Researcher: How does a small helical binder grip a surface where greasy side chains sit right beside acidic ones? That is the problem at this site on a DUF952 domain-containing protein from Spizellomyces.

Target sequence: MSFKSSPPTTLYKILTVSEHEELQLKNLAFEPYWRGTSLDHTDGFIHLSNAKQAPIVADRFYQDQPEIVLLKIPYTLLQDSVKFELPCPPGASPEERLKLKEAESKEVENGESELFPHLYGELDLSAESLEWEIVNRTETGFKESMSRLKW

Starting binder: MIEEKIKTISKLADYVMDKVKKRKDLSRKKKILILKKLLRIVSRLFSRLLERAKGDDKKEAEILAEYLKLRKKIVKFLNEVILSGDENEEEER

This is the structural model for those sequences.
């Protein structure tokens, strides 16, 4: 946590409707500990977004979806397991990873907009404080539907 | 791939049914609710697979066949749960 502004109160996970429905099946099997989507599993952490990043991510990667599901996660549930990091290219060498860690420190000084929350570990989907929202794409994308996300 | 998705859905559905069967702390009413929800979610997931295969008649037929097979299994188990306890007759309540 390296914010010059106030820390976020909420972090967000974007899911397709199909991904949400598969996750509901997992919950029905009494296994509430979730390790993320296929991409998250490949990368080794659950990709999350803050309130400013989430509409950008939705527009960039989910434009082919007429609706998405937004999981809203109180930051206090995650703060011990979340790291704010720059995106790391696949196959990055140890030297390249070290340089990214140095750049992350500079990004804090530059307003933190390039740091993405990564959850290392599982999310307990049975937690009562989790909120779920269906978000519809409008003619201009998801930004209007996601304009009131809580920091 | 669509085929991987079908396998994932079927495996999860089987796992749900196995857990419902083995959980002795679940009431009959609760088991019925879980199995009805399972059926709805499986139906929605397969409907989305059919949309992805739109225009490929062979793939659509394969998806539908797998759906009907899984649906029959879930409905059979649901009916077994309904019939296992008839003291509270849930016909309209």
């Amino acid at each position: 946590m390296s914010f010059k502004s106030s820390p976020p109160t909420t972090l967000y996970k974007i899911l397709t409707v199909s991904e949400h429905e598969e996750l509901q099946l997992k919950n029905l099997a009494f296994e509430p500990y979730w390790r993320g989507t296929s991409l998250d599993h490949t990368d080794g952490f659950i990709h999350l977004s803050n309130a400013k990043q989430a509409p950008i991510v939705a527009d960039r990667f989910y434009q082919d979806q007429p609706e998405i599901v937004l999981l809203k996660i109180p930051y206090t549930l995650l703060q011990d397991s979340v790291k704010f990091e720059l995106p790391c290219p696949p196959g990055a060498s140890p030297e390249e990873r070290l340089k990214l860690k140095e750049a992350e420190s500079k990004e804090v000084e530059n307003g933190e907009s390039e740091l993405f929350p990564h959850l290392y570990g599982e999310l307990d989907l049975s937690a009562e404080s989790l909120e779920w929202e269906i978000v519809n794409r409008t003619e201009t994308g998801f930004k209007e539907s996601m304009s009131r996300l809580k920091w | 791939m669509i085929e991987e998705k079908i396998k994932t859905i079927s495996k999860l559905a089987d796992y749900v049914m196995d857990k419902v069967k083995k959980r002795k702390d679940l009431s009959r009413k609760k088991k019925i609710l879980i199995l009805k929800k399972l059926l709805r979610i499986v139906s929605r997931l397969f409907s989305r697979l059919l949309e992805r295969a739109k225009g490929d008649d062979k793939k659509e037929a394969e998806i539908l066949a797998e759906y009907l097979k899984l649906r029959k299994k879930i409905v059979k188990f649901l009916n077994e749960v309904i019939l296992s306890g008839d003291e509270n007759e849930e016909e309209e309540r």

Modeller: Every structure and binding outcome here is a computed prediction, not a measurement. The site is a target helix bearing E21, E22, L25, L28 and A29, followed by a loop with F30 and E31. The binder faces it with its first two helices and their connecting loop.

Researcher: The first candidate has R44F and R48L in binder helix 2. R44 grazes target E21, while R48 salt-bridges it and touches V17. Gain, loss or no change?

Modeller: A predicted loss. F44 rests against target V17 and E21, and L48 against S18, but the salt bridge goes and binder I34 leaves target L28. The new packing probably cannot replace the charge pairing.

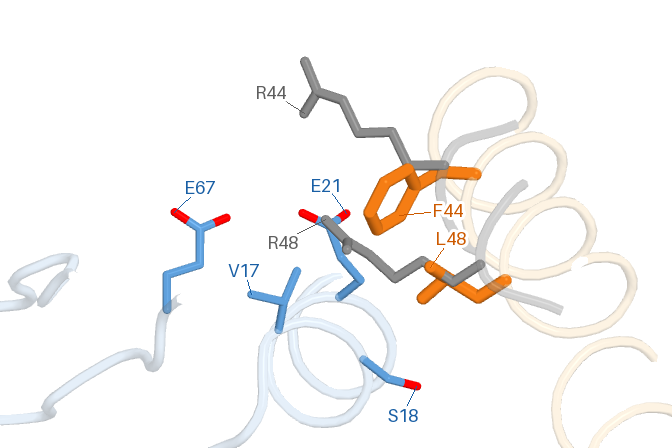
R44F and R48L near target V17, S18 and E21, with old side chains gray, new ones orange and target residues blue. The close-ups each come from a single predicted structure, whose polar contacts are dashed; the description keeps to bonds found in a majority of the models.

Researcher: Would K5E with L26R disrupt binding? K5, in helix 1, salt-bridges target E22, and loop residue L26 leans on target F30.

Modeller: Yes, binding is predicted to suffer. No reliable pose emerges, so charge repulsion at target E22 and lost packing at F30 are only possible explanations.

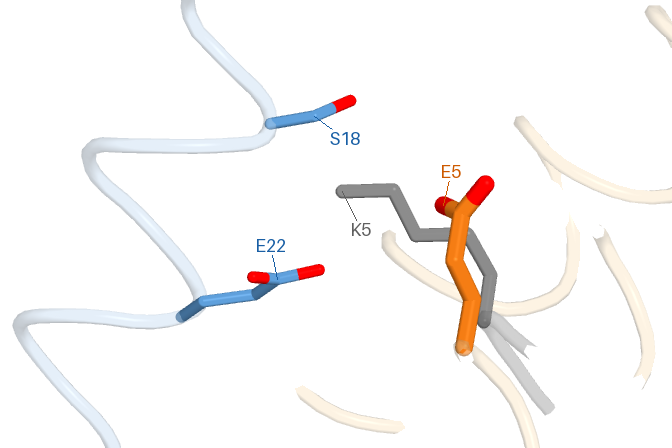
K5E beside target S18 and E22.

Researcher: In helix 2, K37 touches target L28, and I41 touches E21 and L25. Which direction does binding move with K37E and I41F?

Modeller: Downward, in the prediction. E37 keeps target L28, while F41 trades E21 for Q24 and L28. Binder K5 gains polar contacts, but L45 and R48 lose packing, so the ring may shift the helix.

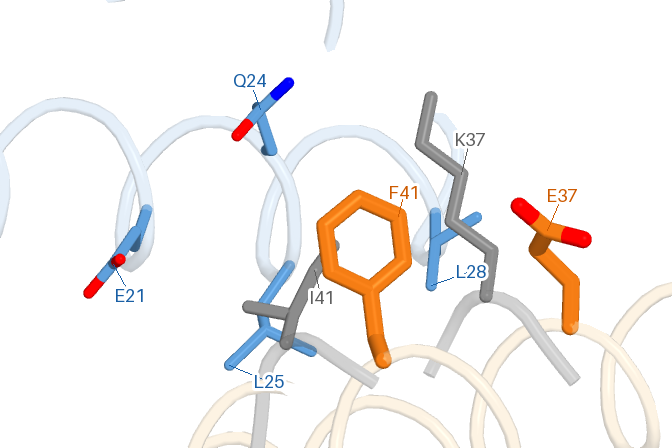
I41F and K37E with target E21, Q24, L25 and L28.

Researcher: Y15, in helix 1, lies against target A29 and E31, hydrogen-bonding to the latter. Is Y15H with K37Q, at the L28 contact, likely to gain or lose affinity?

Modeller: Likely to gain, by prediction, and this becomes the running best. H15 and Q37 keep their predecessors' contacts, so these explain little, and neither substitution can take sole credit.

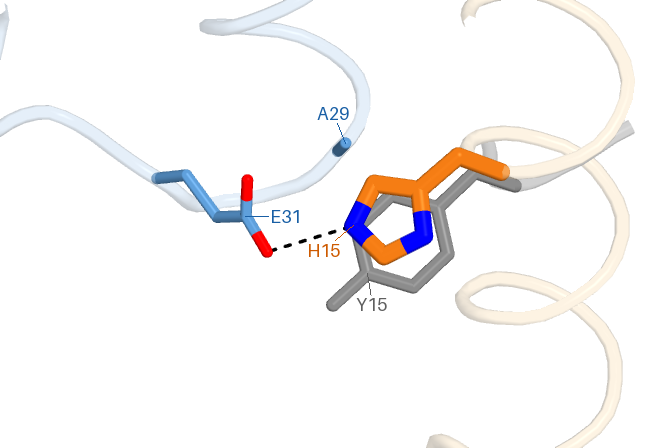
Y15H beside target A29 and E31.

Researcher: Good or bad for binding: L12R with R48E? L12, in helix 1, touches target E22 and L25, and R48 pairs with E21.

Modeller: Neither, as modelled, so the running best stands. R12 salt-bridges target E22 and retains L25, while E48 touches only S18. The new charge pair may offset the lost one.

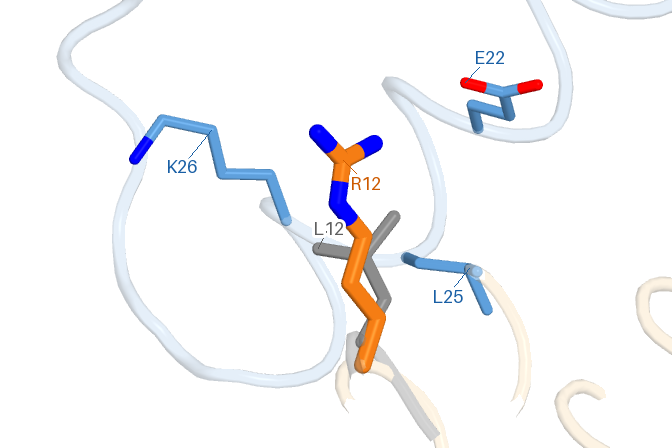
L12R with target E22, L25 and K26.

Researcher: I41 sits on target E21 and L25, and R44 skims E21. Do I41M and R44H bring a gain, a loss or no change?

Modeller: A computed loss. H44 still skims target E21, while M41 shifts toward Q24 and L28. Binder K5 and T8 gain contacts, but I34 and R48 lose packing, perhaps because the longer methionine reseats helix 2.

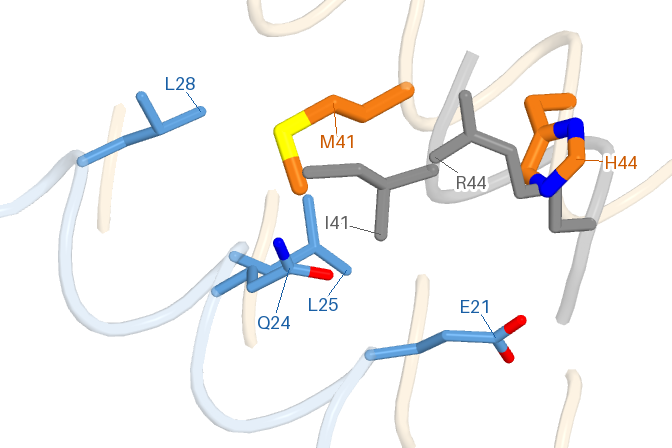
I41M and R44H near target E21, Q24, L25 and L28.

Researcher: V16, in helix 1, nestles against target L28 and A29, and K5 pairs with E22. Would K5R with V16L disrupt binding?

Modeller: Yes, it is expected to weaken. Both keep their partners, but binder K19 loses target A29 and I34 loses L28. Leucine's extra bulk may push its neighbours away.

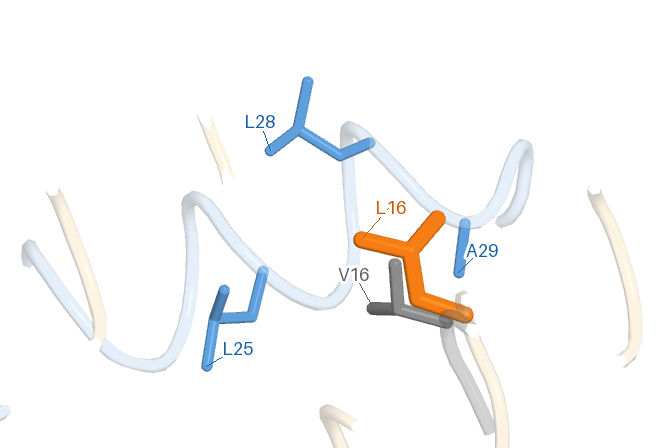
V16L against target L25, L28 and A29.

Researcher: Which way does binding move with Q37M and I41L? Q37 touches target L28, and I41 touches E21 and L25.

Modeller: Sharply downward, the prediction says. M37 stays on target L28, and L41 leaves E21 for Q24 and L28, keeping L25. Crowding around L28 is plausible, though the contacts hardly explain so large a drop.

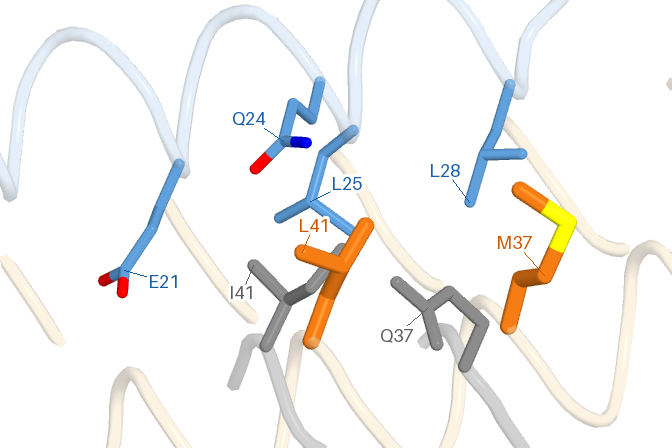
I41L and Q37M with target E21, Q24, L25 and L28.

Researcher: K19, in helix 1, touches target A29 and salt-bridges E31, while R44 grazes E21. Assess the affinity of K19Q with R44K.

Modeller: A gain is predicted, making this the running best. Q19 keeps target A29 without the salt bridge, and K44 settles against E21. That closer fit may help, and the bridge appears dispensable.

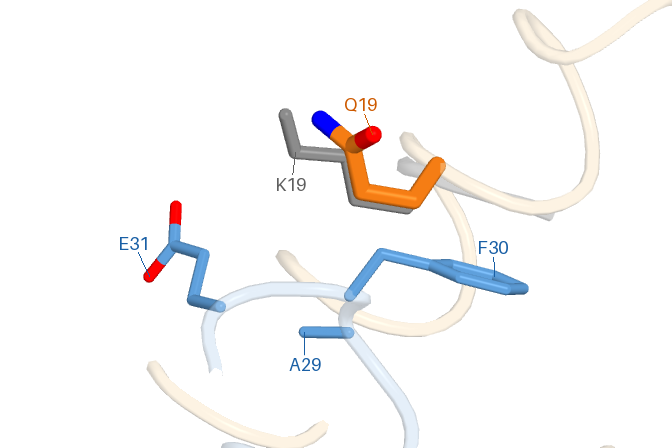
K19Q near target A29, F30 and E31.

Researcher: I41 now touches target E21, Q24 and L25, and L45, a turn along, touches S18 and E21. Are I41W and L45P good or bad?

Modeller: Neither; predicted binding holds, and the running best stays. W41 adds target H20, while P45 keeps only E21. Proline usually strains a helix, so the broad tryptophan contact may compensate.

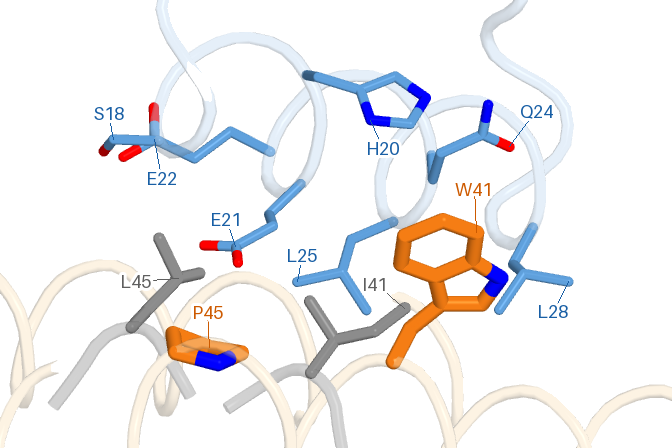
I41W and L45P along the target helix from S18 to L28.

Researcher: K5 pairs with target E22, and R48 pairs with E21 while touching V17 and S18. Gain, loss or no change from K5E and R48S?

Modeller: Loss, as computed. E5 has no lasting contact, and S48 just brushes target S18. Binder K44 picks up a salt bridge to E21, apparently too little to make up for the departed positive charges.

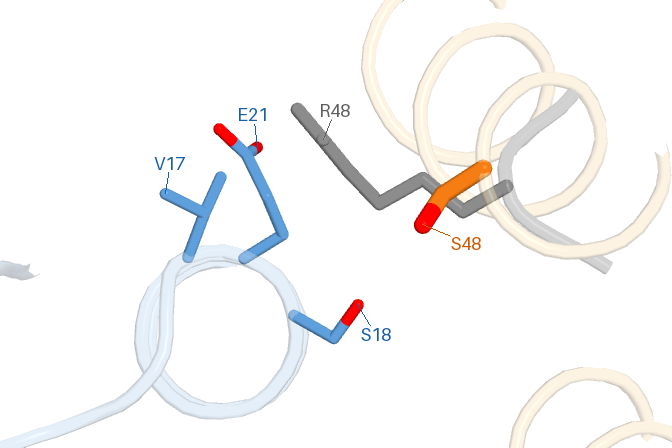
R48S near target V17, S18 and E21.

Researcher: V16 and Q37 both touch target L28, and V16 also meets A29. Would V16W with Q37V disrupt binding?

Modeller: Yes, severely in the prediction, with no trustworthy pose. Tryptophan may be too large here, though valine could also contribute, being a poorer helix former than glutamine.

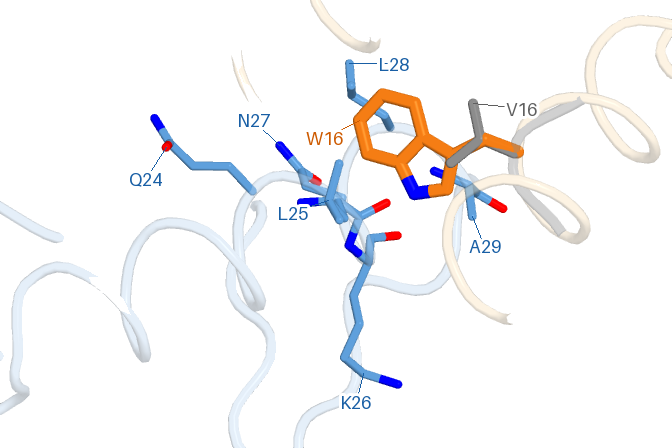
V16W laid onto the earlier design's pose, near target L25, L28 and A29.

Researcher: Where does binding go with K5Q and I41L? K5 bridges to target E22, and I41 covers E21, Q24 and L25.

Modeller: Downward, as modelled. Q5 offers target E22 only a hydrogen bond, and L41 adds L28. Either could be responsible, but every replacement at 41 that reaches L28 has accompanied a decline.

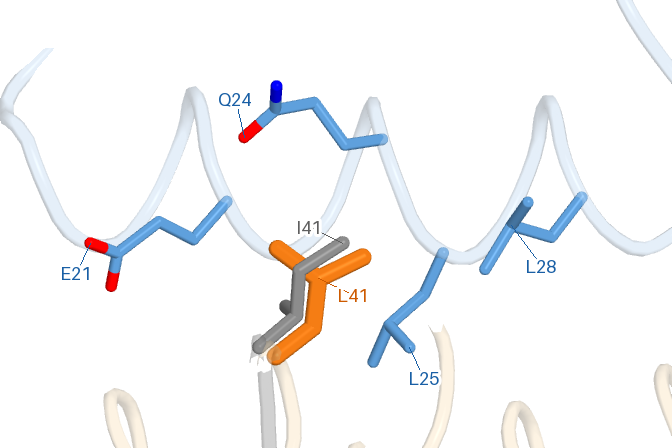
I41L with target E21, Q24, L25 and L28.

Researcher: L45 touches target S18 and E21, while K11 in helix 1 and L49 in helix 2 make no persistent contact. Is affinity likely to rise or fall with K11E, L45A and L49F?

Modeller: It is predicted to rise, giving a new running best. E11 and F49 stay off the target, and A45 only grazes E21. Binder T8, I9 and L12 gain packing on target E22, L25 and K26 respectively, while K5 loses its salt bridge and K44 leaves E21. Alanine may let helix 1 settle closer, but its effect is not isolated.

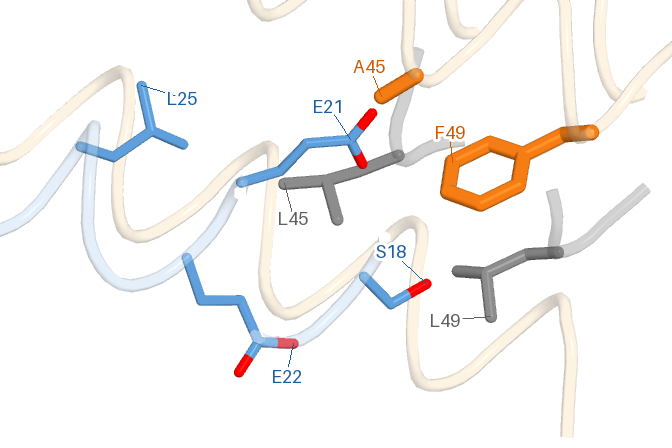
L45A and L49F near target S18, E21, E22 and L25.

Researcher: Binder Q19 touches target A29, and binder L26 touches F30. Good or bad: Q19Y with L26I?

Modeller: Very bad for predicted binding. Y19 keeps target A29, but I26 and binder R23 both leave F30, and H15 and V16 lose packing. The bulky ring or the changed branching may lift this end away.

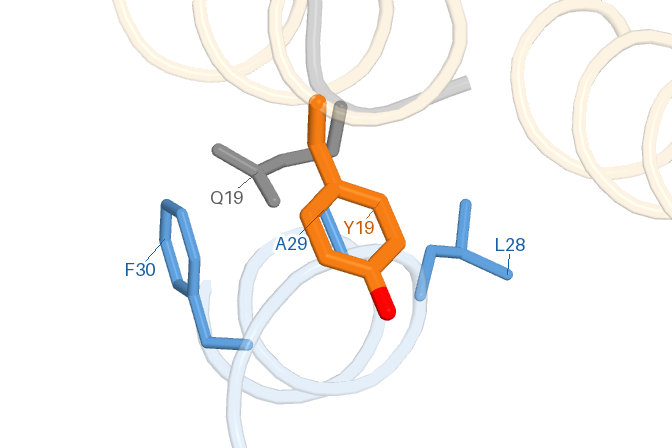
Q19Y beside target L28, A29 and F30.

Researcher: K5 now only brushes target S18, and R71, in helix 3, has no stable target contact. Any gain or loss from K5N and R71H?

Modeller: No appreciable change is predicted, so the running best remains. N5 likewise brushes target S18, and H71 stays clear. With its salt bridge already gone, position 5 probably has little to lose.

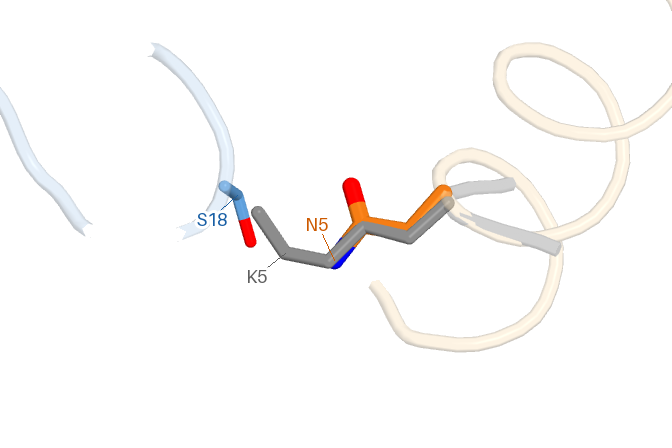
K5N beside target S18.

Researcher: Which design is best overall?

Modeller: The one carrying K11E, Y15H, K19Q, K37Q, R44K, L45A and L49F. Its predicted binding is far better than the starting design's, with a confidently modelled interface.

Final binder: MIEEKIKTISELADHVMDQVKKRKDLSRKKKILILKQLLRIVSKAFSRFLERAKGDDKKEAEILAEYLKLRKKIVKFLNEVILSGDENEEEER

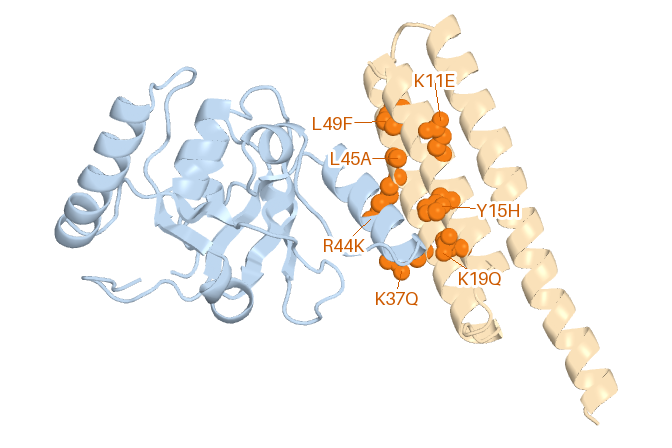
The whole final complex, with the target pale blue, the binder pale orange and side chains that differ from the start as orange spheres.

Researcher: What does this target want from a binder?

Modeller: The predictions favor modestly sized hydrophobic side chains over target L25, L28, A29 and F30, supplied by binder I9, L12, V16, L26, I34 and I41. Around them, they favor polar residues: H15 hydrogen-bonding to target E31, glutamines at 19 and 37, and R48 pairing with target E21. Alanine suffices at 45, and the salt bridges from 5 and 19 are dispensable in the final arrangement.

They discourage extra bulk at 16, replacements at 41 that reach target L28, disturbing the binder loop on F30, and removing positive charge near target E21 and E22 without compensation. Since the substitutions came in groups, these preferences remain inferences.